Our target was a bacterial protein containing a DUF3846 domain, and our binder was a nanobody of 118 residues. The site lay mostly in the target's loops, where acidic side chains sat alongside aromatic and other nonpolar ones. Every structure and outcome here was computed, and none has been tested at the bench.

The target sequence: MAAETKRLGLIELTGKHLLEGLSRMKAFLIDPAARTVTAYNFYGHQDDIAKAIECSDVHSIRVTSNETLYVDDNGLFNDEKLDHPWELVGYDSPLVGKALLLGCDAAGDIVPSNYERIKEMVFWRTEAEASVMFSWR

The starting nanobody: QVQLQESGGGLVQAGGSLRLSCAASGTTSRIFLMGWYRQAPGKERELVAGITSRGSTKYADSVKSRFTISRDNAKNTVYLQMNSLKPEDTAVYYCAADVLLGLVERYWGQGTQVTVSS

Backbone model:
């Protein structure tokens, strides 16, 4: 009786994340459509960042010596993303689309982030401002 | 204010090549997006190619593989290499530059005529 119950429970431990050896990393997700910056559990390698922020090509911005922000590199060319522009303190280009903050180590590898101050560095633009900013479309 | 100086337009035979240049001056702020637009008589202005300060590019489908946009950030200059030109590429070509000054400000050049003869 007890042995059969234990064996059935083990099947649920073979999730994709365990099979690929992926570890959970604390990150922060910037969602301009929702106007949120939230703690986010990132599973994956560098290649999986594009999926998490829903873009084809990723650009990195150094926020601190230990924190890197990953943004949509082609977002300004995607009309669907232009309705929710946002800004990062000290960055001299508007940004669109989702972004992900992760830590980086001395080797350049991604690591978890506890940099809560990212919430203070993000500024949302209104849809009215977006219409003026991107009137070329 | 930002000023744009366009050059390189002219008359060329079909199959030929032209290189357009556009130099921007009058700003200390980064120009985060530069591009080329064109307008043929009776048609709306359309994007031909764009390039960000980071080097990301976009092309209209009609010019993909034939045109190449490039940028020299030190000179604030954008280039459009136009190869395998067709009569339907005939238009006034306009340079554009975008700067973040509280809001995005877009500046236009005066345009340069490109005429492709058959």
């Amino acid at each position: 009786m007890a042995a059969e119950t234990k064996r059935l429970g083990l099947i649920e431990l073979t999730g994709k994340h365990l099979l690929e050896g992926l570890s959970r990393m604390k990150a922060f997700l910037i969602d301009p459509a929702a106007r949120t910056v939230t703690a986010y559990n990132f599973y994956g390698h560098q290649d999986d960042i594009a999926k998490a922020i829903e873009c084809s090509d990723v650009h990195s911005i150094r926020v601190t010596s230990n924190e890197t922000l990953y943004v949509d590199d082609n977002g300004l060319f995607n009309d669907e993303k232009l309705d929710h522009p946002w800004e990062l303190v000290g960055y001299d280009s508007p940004l669109v689309g989702k972004a992900l903050l992760l830590g980086c180590d001395a080797a350049g590898d991604i690591v978890p982030s506890n940099y809560e101050r990212i919430k203070e560095m993000v500024f949302w633009r209104t849809e009215a401002e977006a219409s003026v900013m991107f009137s070329w479309r | 204010q930002v000023q744009l100086q366009e050059s390189g337009g002219g008359l060329v035979q079909a199959g030929g090549s032209l290189r357009l240049s556009c130099a921007a001056s009058g700003t200390t702020s980064r120009i985060f997006l530069m591009g080329w637009y064109r307008q043929a008589p009776g048609k709306e202005r359309e994007l031909v190619a764009g390039i960000t300060s980071r080097g990301s590019t976009k092309y209209a489908d009609s010019v993909k593989s034939r045109f190449t946009i490039s940028r020299d950030n030190a000179k604030n200059t954008v280039y459009l290499q136009m190869n395998s030109l067709k009569p339907e590429d005939t238009a006034v070509y306009y340079c554009a530059a975008d700067v973040l000054l509280g809001l995005v400000e877009r500046y236009w050049g005066q345009g340069t005529q490109v005429t492709v003869s058959s």

Numbering runs sequentially along each chain, with no antibody scheme applied. Swaps were always made in the binder, and the starting design served as the first lead.

## Trial 1: L100F

We began with L100F in CDR3, where the leucine rested against target D92, S93 and P94. The variant was predicted to bind far more weakly than the current lead. It found no reliable pose, so there were no new contacts to inspect. Phenylalanine keeps the nonpolar character, which suggested that being hydrophobic was not enough here.

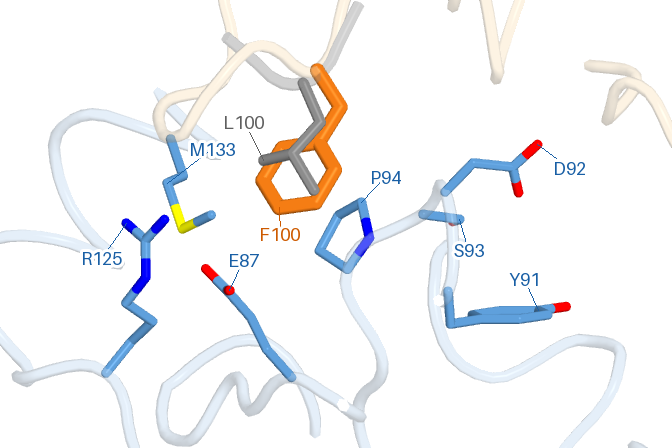
L100F near target D92, S93 and P94, with the old side chain in gray, the new one in orange and target residues in blue. Throughout, dashed lines are the polar contacts of just the one model drawn; a bond that most other predictions lack is treated as absent in the text.

## Trial 2: S56R

Next came S56R in CDR2, replacing a serine that hydrogen-bonded to target D73. The predicted outcome was a large gain, and this became the current lead. The arginine lay against target D57 and D73 and formed salt bridges with both. Binder R54 also settled against D73, though it lost a hydrogen bond to target Y91. A long, positive side chain probably suited this acidic patch because it could reach carboxylates that serine could not.

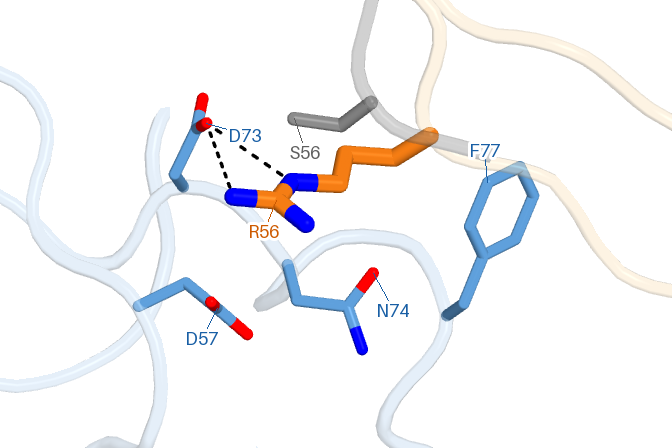
S56R with target D57, D73, N74 and F77.

## Trial 3: L100G

L100G removed a side chain that by now touched target E87 as well as D92, S93 and P94. The variant behaved computationally as a badly compromised binder, with no dependable pose. Glycine probably left that surface uncovered, and it may also have loosened CDR3.

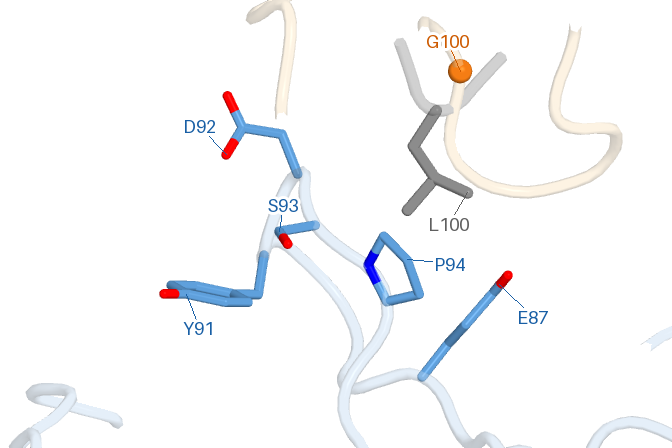
L100G with target E87, D92, S93 and P94.

## Trial 4: R30E

In CDR1, R30E replaced an arginine that leaned on target D92 and made a salt bridge with it. The binder was predicted to engage far less tightly than the current lead. The glutamate put a negative charge close to D92, so attraction had presumably become repulsion. Elsewhere, binder R54 lost its packing against target D73, and binder L100 its contact with E87.

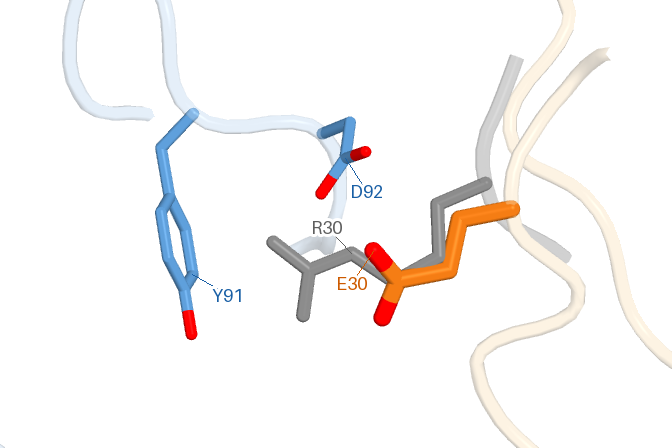
R30E with target Y91 and D92.

## Trial 5: L100W

L100W put tryptophan in place of the leucine lying across target E87, D92, S93 and P94. The variant was expected to bind more strongly, and it became the current lead, carrying S56R along. Tryptophan kept those contacts and reached target M133 too. Meanwhile, binder R106 traded its contact with target W136 for a hydrogen bond to S135.

The broad indole ring probably covered more of the surface. Size alone was a poor guide, however, since phenylalanine had fared so badly, albeit before S56R was present. The particular shape of the ring may have mattered.

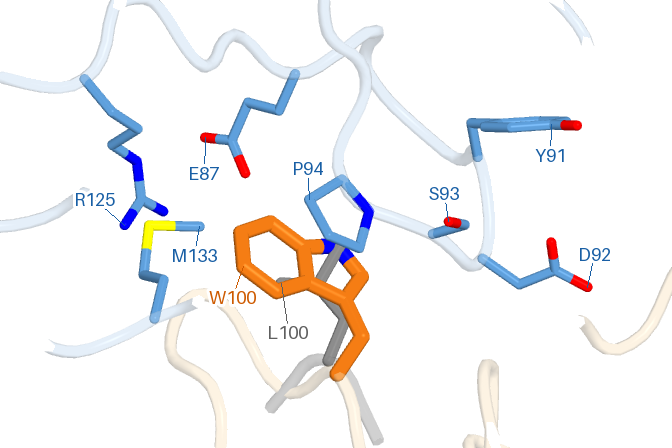
L100W with target E87, D92, S93, P94 and M133.

## Trial 6: R54H

Back in CDR2, we come to R54H. The arginine lay against target H59 and D73, with a hydrogen bond to the former and a salt bridge to the latter. Against the current lead, the computed outcome was a large loss. Histidine preserved the interactions with H59 but gave up D73, probably because it is shorter and mostly uncharged. Among other shifts, binder K58 lost a salt bridge to target D79, and binder R106 lost its bond to S135.

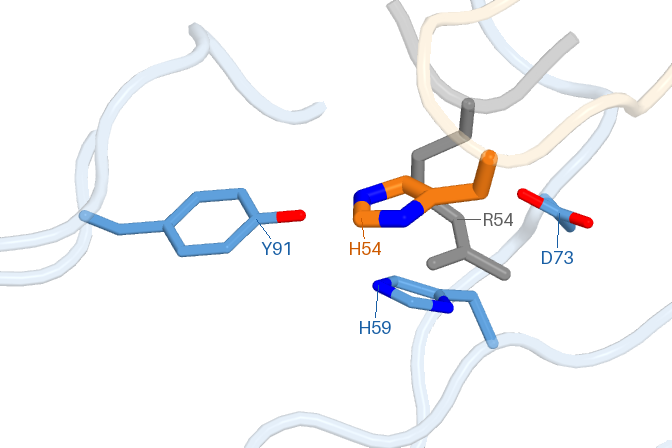
R54H with target H59, D73 and Y91.

## Trial 7: V104P

V104P changed a CDR3 valine that sat against target M133. In the model, it behaved as a much poorer binder. Proline still touched M133, but binder R106 slipped from target S135 back to W136, and binder R54 stopped packing against D73. Proline restricts the backbone and lacks an amide hydrogen, so it may have disturbed the loop.

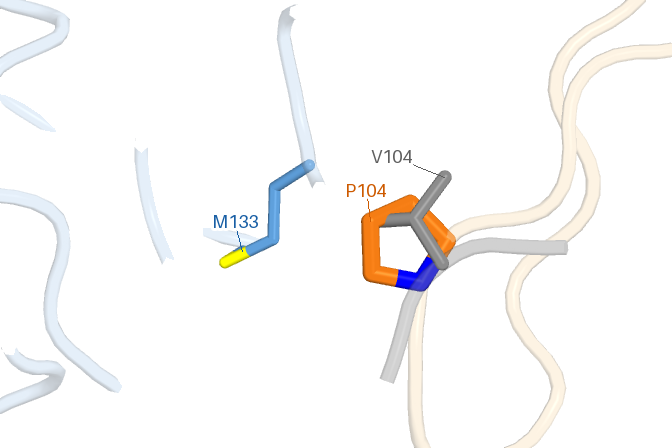
V104P with target M133.

## Trial 8: R56L

R56L exchanged the arginine that paired with target D57 and D73 for leucine. This binder was predicted to hold the target much less tightly than the current lead, and no convincing pose emerged. Leucine offers bulk but no charge or hydrogen bonding. Taken with the serine result, this suggested that positive charge was what the patch rewarded.

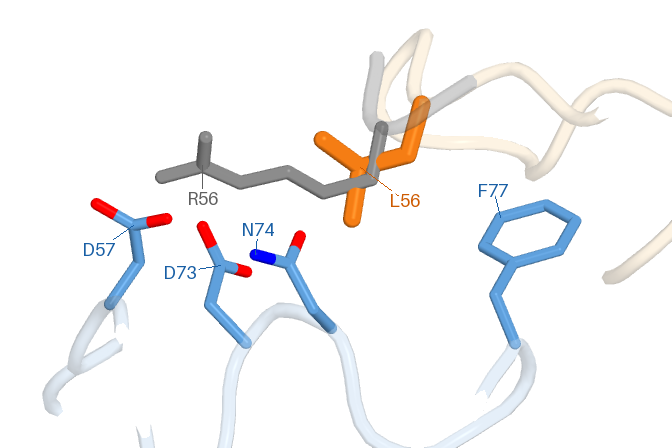
R56L with target D57, D73, N74 and F77.

## Trial 9: G50S

G50S added a small side chain in CDR2, where the glycine only grazed target F77. The variant was expected to show far weaker binding, and it had no trustworthy pose. So faint a contact does not explain the loss. Perhaps there was no room for a side chain, or the backbone needed glycine's freedom.

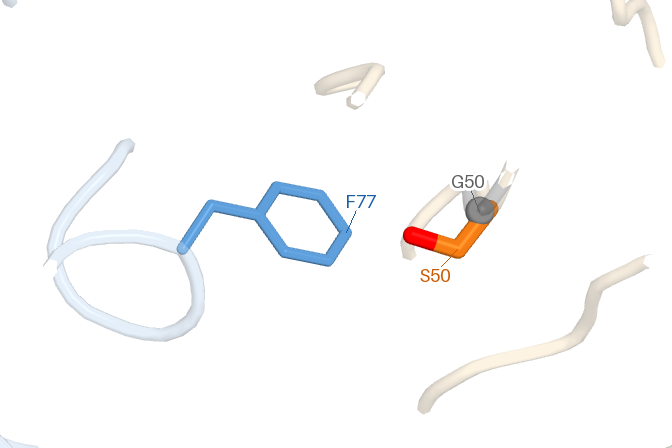
G50S laid onto the earlier design's pose, with target F77.

## Trial 10: R106K

R106K exchanged one positive residue for another in CDR3, where the arginine hydrogen-bonded to target S135. The predicted outcome was a gain, so the current lead now carried S56R/L100W/R106K. Lysine made a hydrogen bond to the same serine. Its smaller tip may have fitted more easily, but the contacts did not account for the improvement.

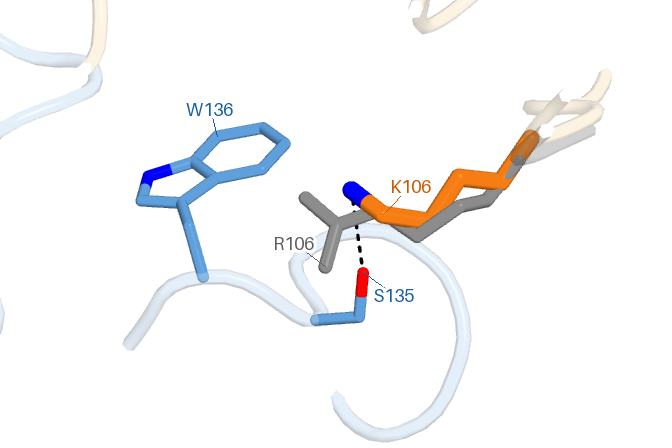
R106K with target S135 and W136.

## Trial 11: V104T

V104T gave the valine against target M133 a polar replacement of nearly the same shape. The variant behaved as a severely weakened binder in the prediction. Threonine scarcely reached M133, and binder K106 lost its hydrogen bond to target S135. A hydroxyl was probably a poor substitute for a methyl group beside methionine.

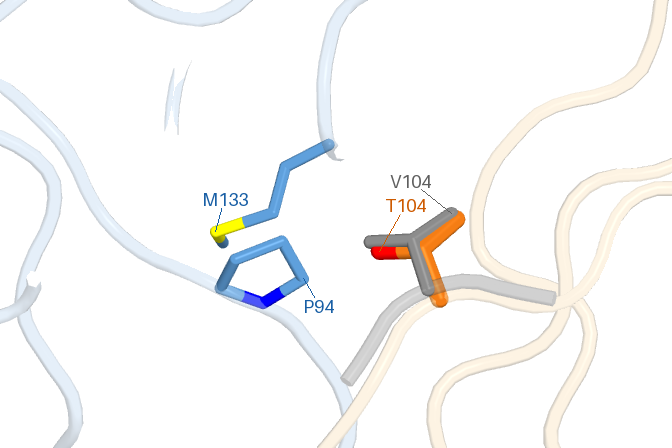
V104T with target P94 and M133.

## Trial 12: G102R

G102R altered a CDR3 glycine whose backbone hydrogen-bonded to target R125. The binder was modelled as engaging less tightly than the current lead. The backbone bond survived, but the new side chain added no contact, and binder F32 lost touch with target W136. A positive charge near R125, or reduced loop flexibility, may have been the cost.

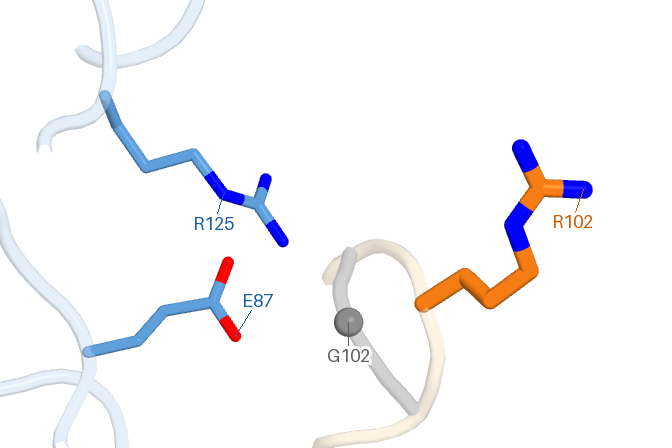
G102R with target E87 and R125.

## Trial 13: S53K

S53K placed lysine at a CDR2 position that had no consistent contact with the target. The variant was expected to bind about as well as the current lead, which stayed in place. The lysine did form a salt bridge with target D92. Such a bridge may barely repay the cost of shedding water and ordering a flexible side chain.

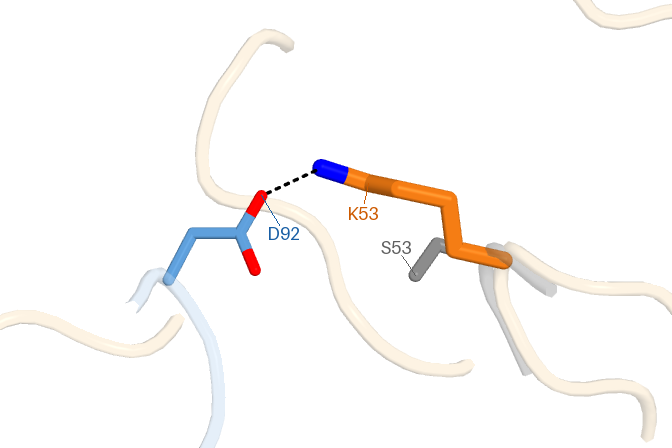
S53K with target D92.

## Trial 14: V104L

V104L lengthened the side chain resting on target M133 while keeping it nonpolar. The computed outcome was a heavy loss, with no settled pose. Together with proline and threonine, this suggested that the position needed both valine's compact, branched shape and its nonpolar surface.

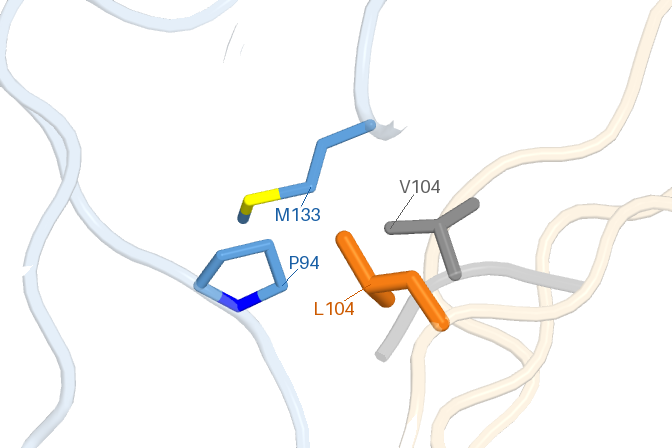
V104L with target P94 and M133.

## Trial 15: R54D

R54D reversed the charge of the arginine that hydrogen-bonded to target H59 and paired with D73. By prediction, it was a greatly impaired binder, and it could not be placed reliably on the target. Aspartate was probably both too short to replace those contacts and repelled by D73.

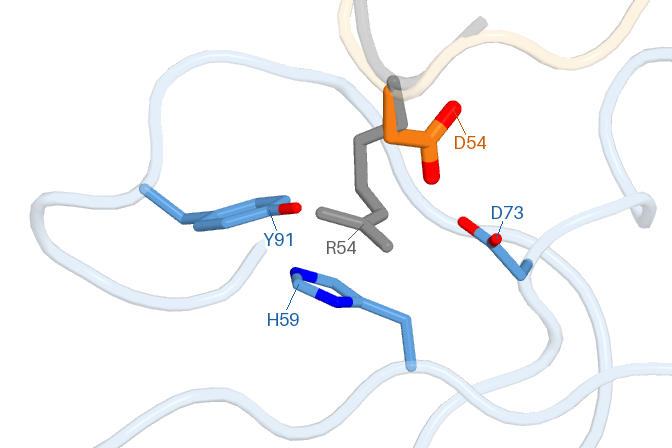
R54D laid onto the earlier design's pose, with target H59, D73 and Y91.

## Trial 16: R54Y

R54Y offered the same target residues, H59 and D73, an aromatic ring in place of arginine. The binder was predicted to engage far less tightly than the current lead. Tyrosine lay against both and hydrogen-bonded to the backbone of D73, but the salt bridge and the hydrogen bond to H59 were gone. Histidine, aspartate and tyrosine all lacked a firm positive charge for D73, the likeliest common explanation.

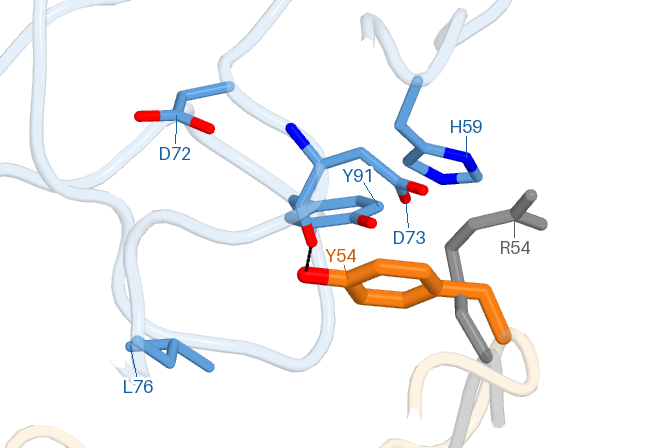
R54Y with target H59, D73, L76 and Y91.

## Trial 17: V104P

V104P returned, again replacing the valine against target M133, this time with K106 in the binder. The expected binding was far weaker than that of the current lead. Proline kept the M133 contact, while K106 lost its bond to target S135. That bond had now been lost with either arginine or lysine present, suggesting that V104 helped position this stretch of CDR3.

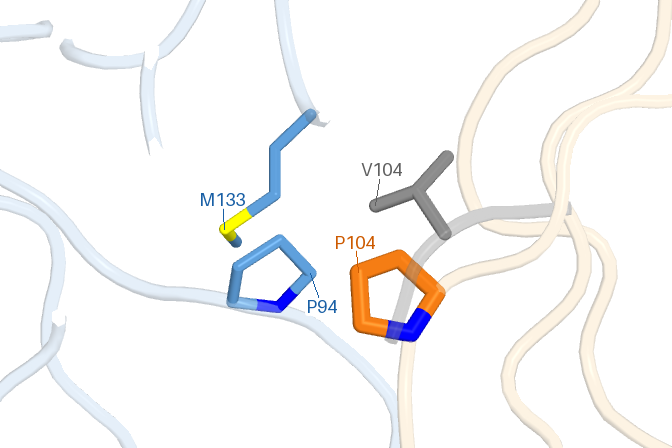
V104P with target P94 and M133.

## Trial 18: T52S

T52S removed a methyl group from a CDR2 threonine that pressed against target F77. The predicted outcome was a large loss relative to the current lead. Serine only brushed F77, so that methyl probably supplied important nonpolar contact with the ring.

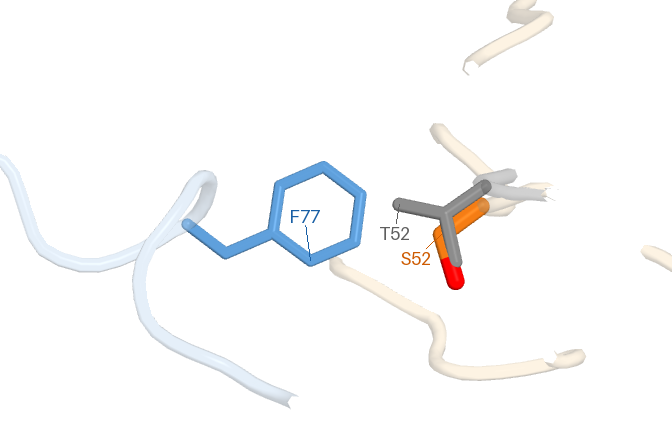
T52S with target F77.

## What the target wants

The best design overall carried S56R/L100W/R106K. It was predicted to bind far better than the starting nanobody, with a confidently modelled interface.

Its sequence: QVQLQESGGGLVQAGGSLRLSCAASGTTSRIFLMGWYRQAPGKERELVAGITSRGRTKYADSVKSRFTISRDNAKNTVYLQMNSLKPEDTAVYYCAADVWLGLVEKYWGQGTQVTVSS

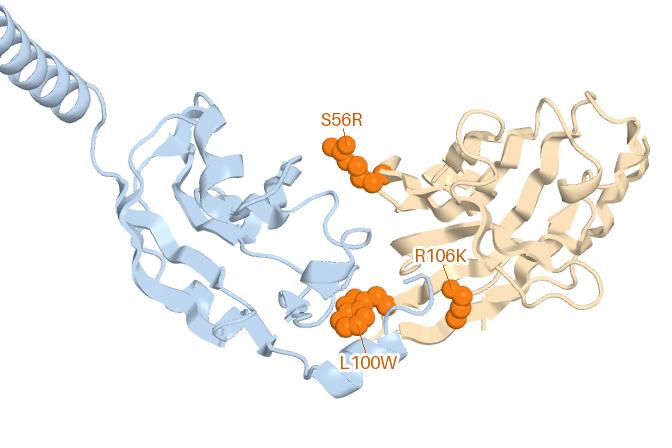
The final complex, with the target in pale blue, the binder in pale orange and the side chains that differ from the start as orange spheres.

So what did the predictions favor? First came long, positive side chains facing the acidic patch: binder R54 at target H59 and D73, and binder R56 at D57 and D73. Binder R30 was also preferred to glutamate beside target D92, although it only packed there in the final model.

Next came closely fitted nonpolar contact. The predictions favored tryptophan at binder position 100, spanning target E87, D92, S93, P94 and M133, along with valine at 104 against M133 and threonine at 52 against F77. Binder F32 and L33 added contact around target L76, F77, P94 and W136, though neither was varied. Lysine was preferred at binder position 106, bonding to target S135, and glycine at 50 and 102.

The predictions argued against negative charge near target D73 or D92, neutral replacements for binder R54 or R56, and proline in place of V104. They also warned against assuming that a similar side chain would be harmless, or that an extra salt bridge would necessarily help.